User: My target is a putative ferric reductase from Nocardioides, possibly a single domain of it: MPAVLSGPHGRFVHGKGTDRQVWIAGGVGVTPFLSWLRSLDEQPPPDRVDFFYSVSQESDGEVPYLAEMRAILERHPEVDLHVVRSAVDGRLTARRVLERSGADPRHLSIFMCGPEPMVRDLQQGFRADGVSALRIHREHFDWR

The starting design is a 71-residue minibinder: SSELRRLEQILRHQERFRESLLRHFERIMSQGDLDPGERREAQENFLWSMALVDQEIQRLEGRIEEARRRQ

Computed backbone of the complex, before any changes:
């Protein structure tokens, strides 16, 4: 099966980031990250990734793809999965991401895919906390 | 089985999302307010998104068929 590319834009691939990365998926925005996760055995991952997956489900048993993600990540300890259930854990914010990951915003690359309001708010927060616009990569299933 | 039920639930989620993407794209293209560059970018983003979703739906359908054979 061929690798899933980031499409005609070419910019949404983790290889374009630094070795310290945060991946943020909202809902069906998880789809491009599934392609990355499924290819980790064949393509070297970044040195350290914190992957935040924000969903509306209240229990782990109903989170789409969670069992597959955990099985993959048992083989890839450099990627740490953070499931954020917005109804239980509260909304995901840039500050929560930086606190939970411990990442230095001066060296961090961020890849986000999800609903436009979520991605917009997170981008504003990351910029306010010192992440360069050049290291924030976003796609949103569109919405325009 | 619970695996089959879970896979079918995920498939329905992806199918609803695909339908939403298509309707949204059709609405954007029918309104006619975009300049040519914006129109091209919207078309390219739509094609990229649909390819990812269609590939995942196809994968899920294969997993569901395999799970049904094991029952």
């Amino acid at each position: 099966m061929p690798a899933v590319l980031s499409g005609p834009h070419g910019r949404f691939v983790h290889g374009k980031g630094t070795d310290r990365q945060v991946w943020i998926a909202g809902g069906v925005g998880v789809t491009p990250f599934l392609s990355w996760l499924r290819s980790l055995d064949e393509q070297p991952p970044p040195d350290r990734v914190d992957f935040f997956y924000s969903v509306s489900q209240e229990s782990d048993g109903e989170v789409p793809y969670l069992a597959e993600m955990r099985a993959i990540l048992e083989r890839h300890p450099e990627v740490d999965l953070h499931v954020v259930r917005s109804a239980v854990d509260g909304r995901l914010t840039a500050r929560r991401v930086l606190e939970r990951s411990g990442a230095d915003p001066r060296h961090l690359s961020i890849f986000m895919c999800g609903p436009e309001p979520m991605v917009r708010d997170l981008q504003q927060g990351f910029r306010a906390d010192g992440v360069s616009a050049l290291r924030i990569h976003r796609e949103h299933f569109d919405w325009r | 089985s619970s695996e089959l039920r879970r896979l079918e639930q995920i498939l329905r989620h992806q199918e609803r999302f695909r339908e939403s993407l298509l309707r949204h794209f059709e609405r954007i293209m029918s309104q006619g307010d975009l300049d040519p560059g914006e129109r091209r970018e919207a078309q390219e983003n739509f094609l990229w998104s649909m390819a990812l979703v269609d590939q995942e739906i196809q994968r899920l359908e294969g997993r569901i068929e395999e799970a049904r054979r094991r029952q």

How does it sit?

Reply: Every structure and binding outcome here is computed, and none is measured. On binder helix 1, Ile10 rests against target Pro64 and Tyr65, Gln14 hydrogen-bonds to that tyrosine, Phe17 covers target Val28 and Phe141, and His24 bonds to the backbone of target Asp142 and Trp143. On helix 2, Trp48 and Leu52 meet target Pro32, while Glu56 and Arg59 form salt bridges with target Arg38 and Glu68, respectively.

User: With that as the baseline, what do binder Ile10 to Phe and Phe17 to Trp do?

Reply: Computed binding goes down. Both substitutions enlarge side chains already touching the target, so crowding is plausible. However, no reliable pose emerges, and neither can be blamed individually.

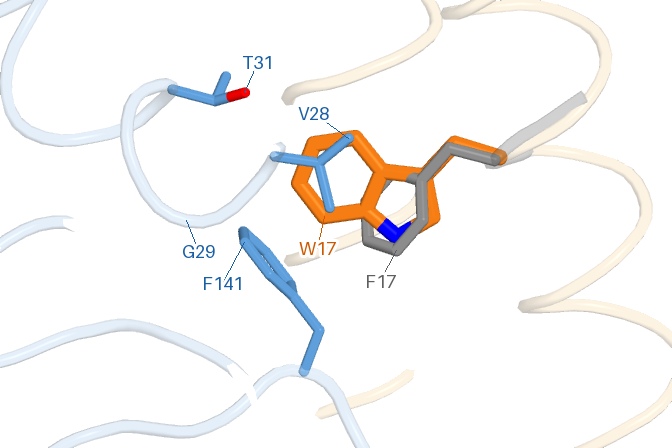
Phe17 to Trp, overlaid on the earlier pose near target Val28, Thr31 and Phe141, with the old side chain gray, the new one orange and target residues blue. Dashes in these pictures mark polar contacts in a single prediction; the text goes by what most predictions agree on, which may be fewer bonds.

User: What about Trp48 to Tyr?

Reply: Computed binding stays about level, so the baseline stands. The tryptophan bonds to the backbone of target Ser6 and lies against target Gly7, Pro8, Pro32 and Glu139. The variant's placement is too uncertain to show what tyrosine preserves.

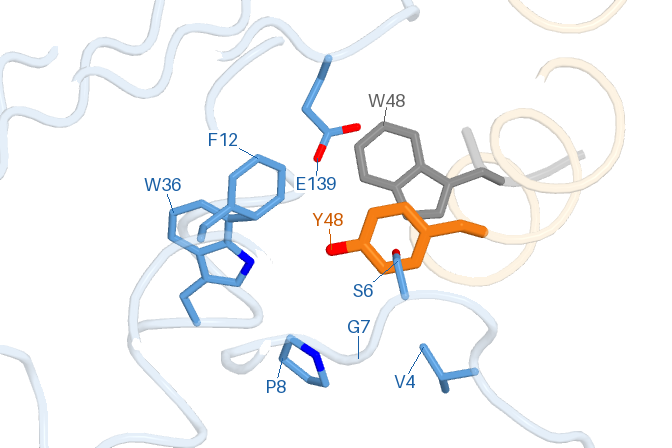
Trp48 to Tyr beside target Ser6, Gly7, Pro8 and Glu139.

User: And Phe17 to Tyr with Glu41 to His?

Reply: The pair is computed to be neutral and is not kept. It adds a hydroxyl to the ring facing target Val28 and Phe141 and replaces a helix 2 acid touching target His9. The new contacts cannot be placed reliably.

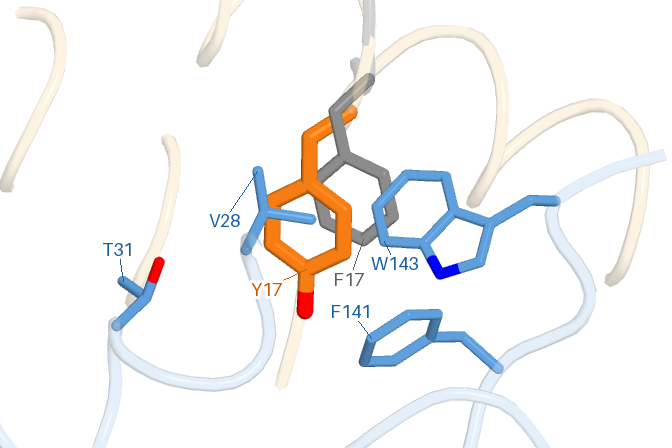
Phe17 to Tyr near target Val28, Phe141 and Trp143.

User: How does Trp48 to Arg fare?

Reply: It is computed to be unfavorable, with no dependable pose. A flexible, positively charged side chain may be a poor match for the target glycine and prolines that the indole covers.

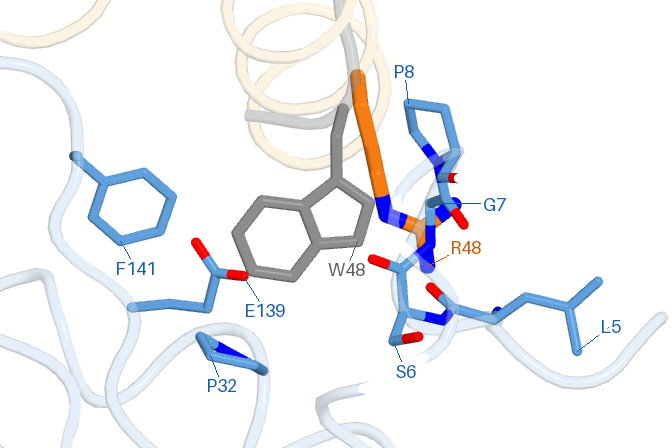
Trp48 to Arg, overlaid on the earlier pose near target Gly7, Pro8, Pro32 and Glu139.

User: And Trp48 to Asn?

Reply: Computed binding hardly moves, and Trp48 stays. The binder shifts, and asparagine only grazes target Gly7. The contacts do not explain why losing so much packing costs so little.

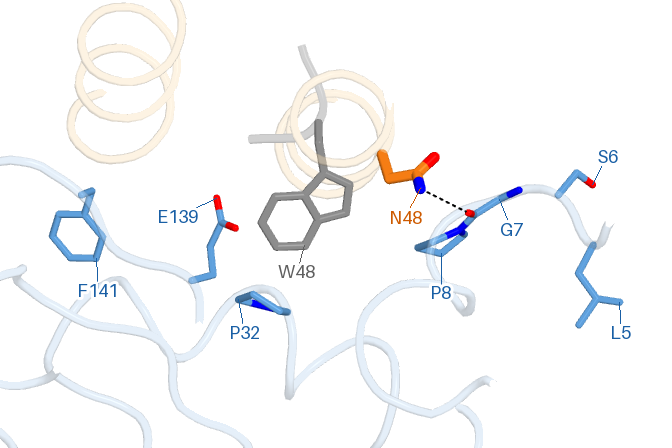
Trp48 to Asn with target Ser6, Gly7, Pro8 and Pro32.

User: What happens with Ile10 to Asn and Asn45 to Gln?

Reply: Computed binding goes up sharply, and both join the baseline. Where isoleucine offers only packing, Asn10 both touches target Tyr65 and hydrogen-bonds to its backbone. On helix 2, Asn45 merely brushes target His9 and Glu139, whereas the longer glutamine bonds to the backbone of target His140. Binder Arg6, Gln9 and His13 also gain contacts with target Ala67, Gly61 and Pro64, respectively. A backbone bond on each helix may settle the binder, though this round cannot separate the two substitutions.

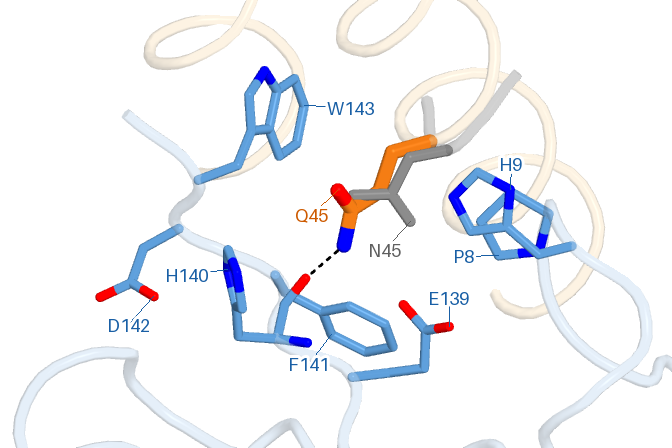
Asn45 to Gln among target His9, Glu139, His140 and Phe141.

User: What does Glu41 to Arg do?

Reply: Computed binding is essentially unchanged, so Glu41 remains. Neither side chain holds a lasting target contact on this baseline, which probably explains why reversing the charge matters little.

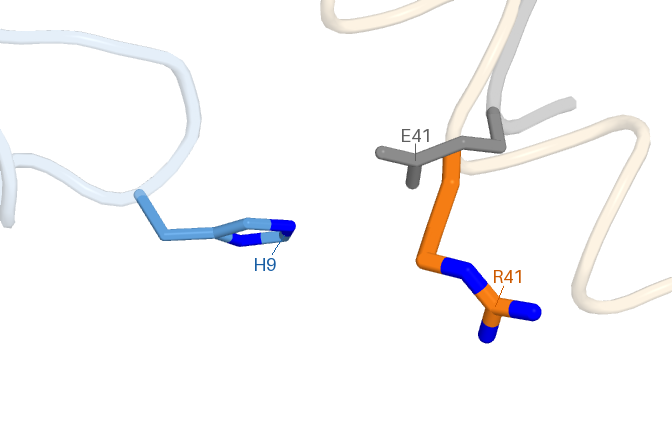
Glu41 to Arg with target His9.

User: How about His13 to Trp?

Reply: This is computed to be favorable and is carried forward. On helix 1, histidine touches target Val28 and Pro64. Tryptophan keeps both and extends to target Gly27, Val30 and Tyr65. Its broad ring seems to suit this largely nonpolar patch, even though binder Gln9 loses its bond to the backbone of target Gly61.

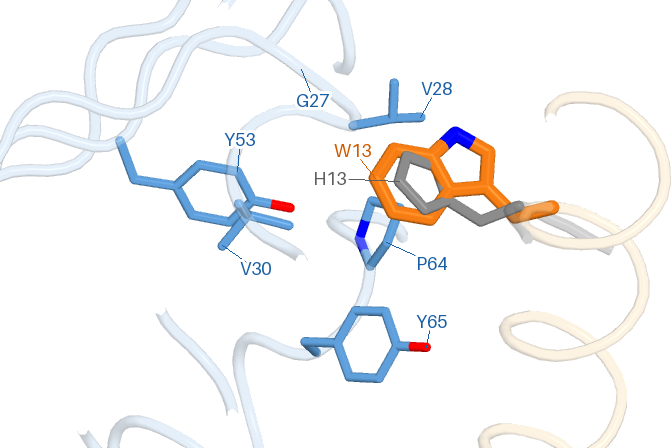
His13 to Trp among target Gly27, Val28, Val30, Pro64 and Tyr65.

User: And Phe17 to Gln?

Reply: Computed binding goes up, making this the new baseline. Phenylalanine contacts target Val28, Phe141 and Trp143, while glutamine keeps only Val28. Meanwhile, binder Gln14 settles against target Tyr65, binder Leu21 meets target Phe141, and binder His24 bonds to the backbone of target Trp143. Binder Gln45 loses its bond to target His140. The gain may come from neighbors fitting more closely around a slimmer side chain.

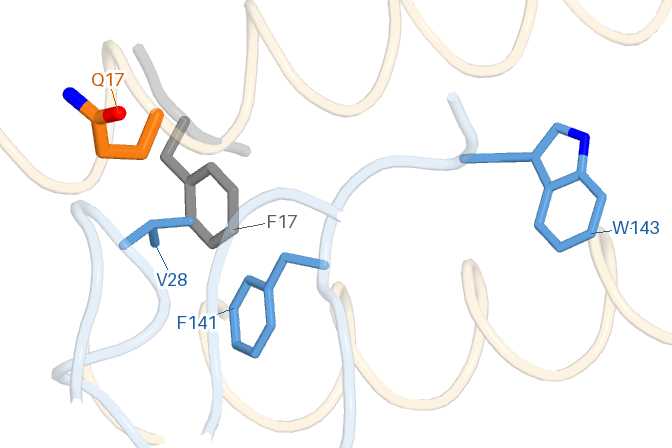
Phe17 to Gln beside target Val28, Phe141 and Trp143.

User: What comes of Gln14 to Leu with His24 to Asp?

Reply: There is little change in computed binding, and neither is adopted. Leucine gives up hydrogen bonds to target Thr31 and Tyr65. Aspartate only skims target Trp143, losing histidine's packing and backbone bond, and binder Trp13 leaves target Val30. Possibly in compensation, binder Gln45 regains its bond to target His140 and binder Glu56 meets target Leu34.

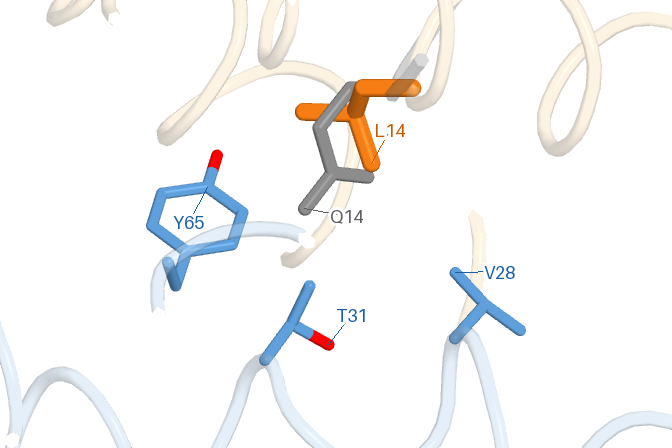
Gln14 to Leu near target Val28, Thr31 and Tyr65.

User: What about Arg6 to Leu?

Reply: Computed binding holds steady, as does the baseline. Early in helix 1, arginine leans on target Ala67, which leucine scarcely reaches. Restored bonds from binder Gln9 and Gln45 to the backbone of target Gly61 and His140 may offset that loss.

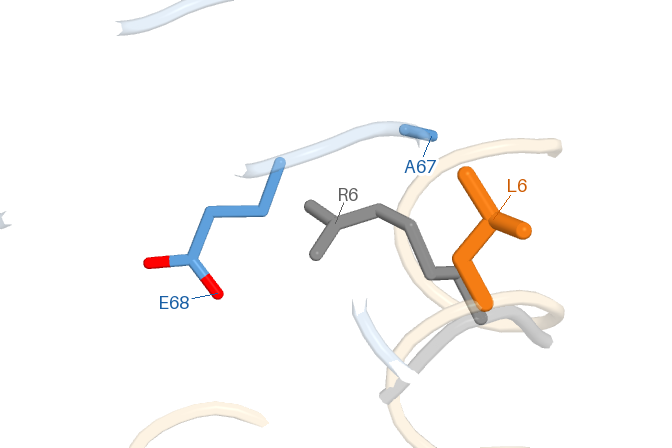
Arg6 to Leu beside target Ala67 and Glu68.

User: And Glu56 to Tyr?

Reply: Computed binding goes down steeply, so Glu56 stays. Glutamate pairs with target Arg38 while also hydrogen-bonding to and touching target Tyr65. A bulky, neutral ring cannot supply that salt bridge, which is a likely cause, although the variant has no trustworthy pose to inspect.

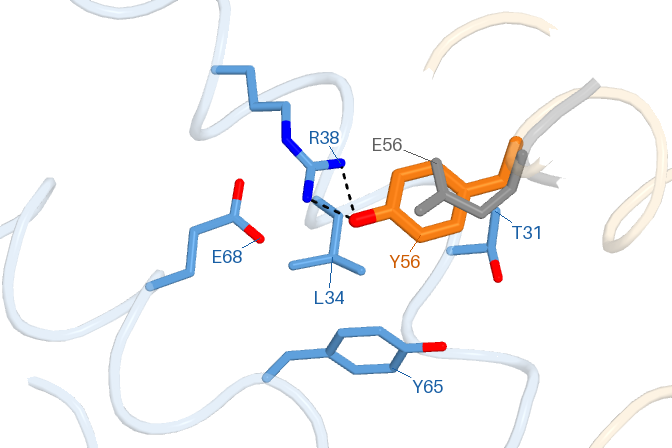
Glu56 to Tyr among target Leu34, Arg38 and Tyr65.

User: How does Arg59 to Tyr compare?

Reply: It is computed to be about neutral and is left out. Arginine attracts target Glu68 but sits near the like charge of target Arg38. Tyrosine still touches Arg38 while removing both attraction and repulsion, which may cancel. Binder Glu56 also picks up target Thr31 and Leu34.

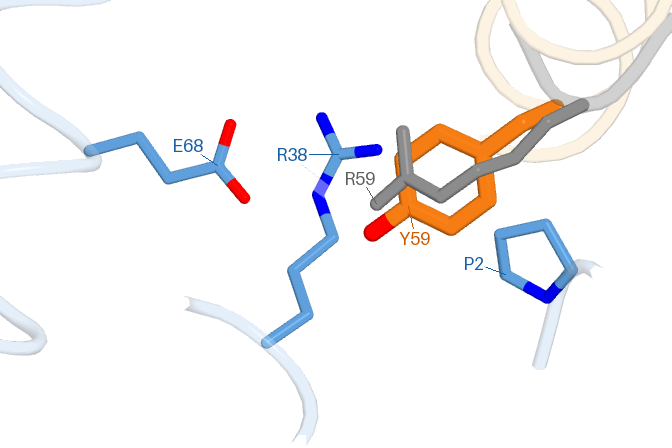
Arg59 to Tyr near target Arg38 and Glu68.

User: What does Gln14 to Met give?

Reply: Computed binding is much the same, and Gln14 is retained. Methionine lies against target Thr31 and Tyr65, so packing may stand in for glutamine's hydrogen bonds. Binder Gln45 recovers its bond to target His140, while binder Trp13 loses target Val28.

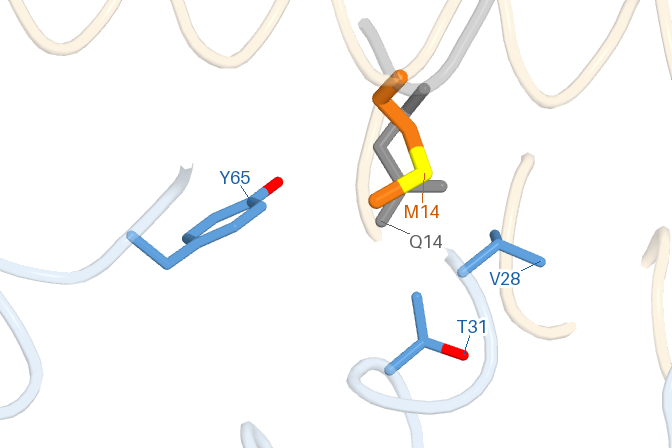
Gln14 to Met beside target Val28, Thr31 and Tyr65.

User: And Val53 to Phe?

Reply: The substitution is computed to be unfavorable and is dropped. From helix 2, valine hardly reaches target Val28, Thr31 and Phe141. Phenylalanine presses against Val28 and Phe141, and binder Leu21 gains target Trp143. These added contacts do not explain the decline, though the ring may crowd the interface.

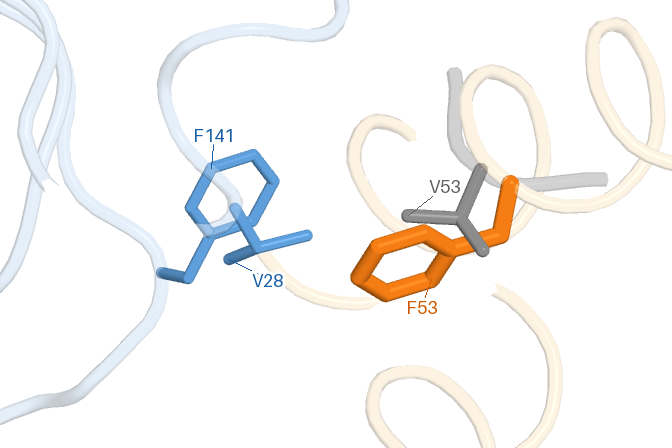
Val53 to Phe with target Val28 and Phe141.

User: What about binder Leu34 to Ala with Ala42 to Gln?

Reply: Together they leave computed binding about where it is, and neither is kept. Binder position 34 lies in the loop, with no persistent target contact either way. On helix 2, glutamine loses alanine's contact with target Trp143. Binder Leu21 gains a contact with that tryptophan, while binder His24 loses its bond to it.

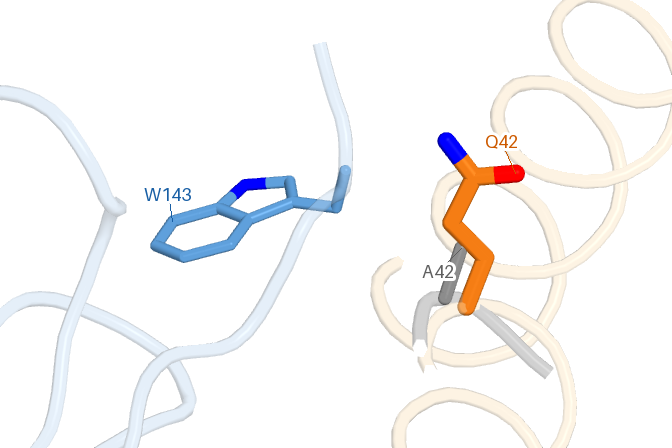
Ala42 to Gln with target Trp143.

User: And Glu41 to Ser?

Reply: Computed binding shows no real change, so the baseline stands. Glutamate has no stable partner and serine only brushes target Trp143, consistent with a peripheral position.

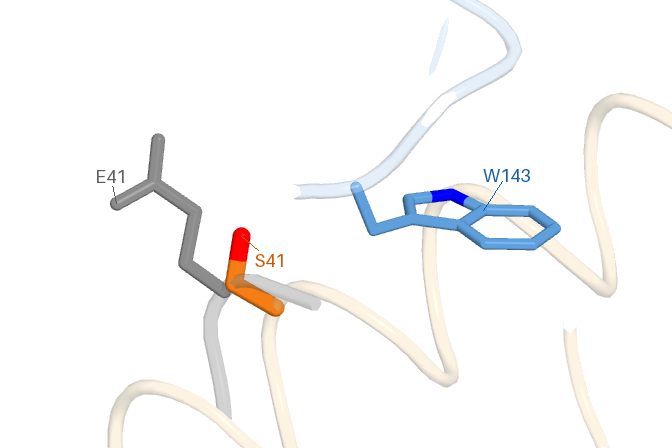
Glu41 to Ser with target Trp143.

User: Which design comes out best overall?

Reply: The best carries Ile10 to Asn, His13 to Trp, Phe17 to Gln and Asn45 to Gln: SSELRRLEQNLRWQERQRESLLRHFERIMSQGDLDPGERREAQEQFLWSMALVDQEIQRLEGRIEEARRRQ

Its computed binding is far above that of the starting design, and its interface is predicted with confidence.

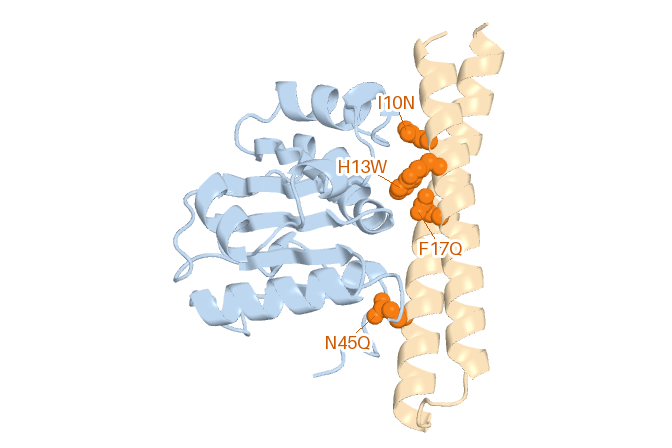
The whole final complex, with the target pale blue, the binder pale orange and side chains that differ from the start as orange spheres.

User: What does this target want from a binder?

Reply: On binder helix 1, the predictions favor a broad aromatic at 13, spread over target Val28, Val30, Pro64 and Tyr65, and alongside it glutamine rather than phenylalanine at 17. They also favor the binder amides Asn10 and Gln45, tested only together, which in the best design bond to the backbone of target Tyr65 and to target Glu139, respectively.

On helix 2, they favor an acid at 56 facing target Arg38 and Tyr65, and a compact side chain at 53. Binder Trp48, Ser49 and Leu52 gather around target Phe141, although position 48 tolerates tyrosine and asparagine in the starting design. Binder positions 6, 14, 41 and 59 accept the replacements tried.

The predictions argue against tyrosine at 56 above all, and also against phenylalanine at 53, arginine at 48, and Phe10 combined with Trp17.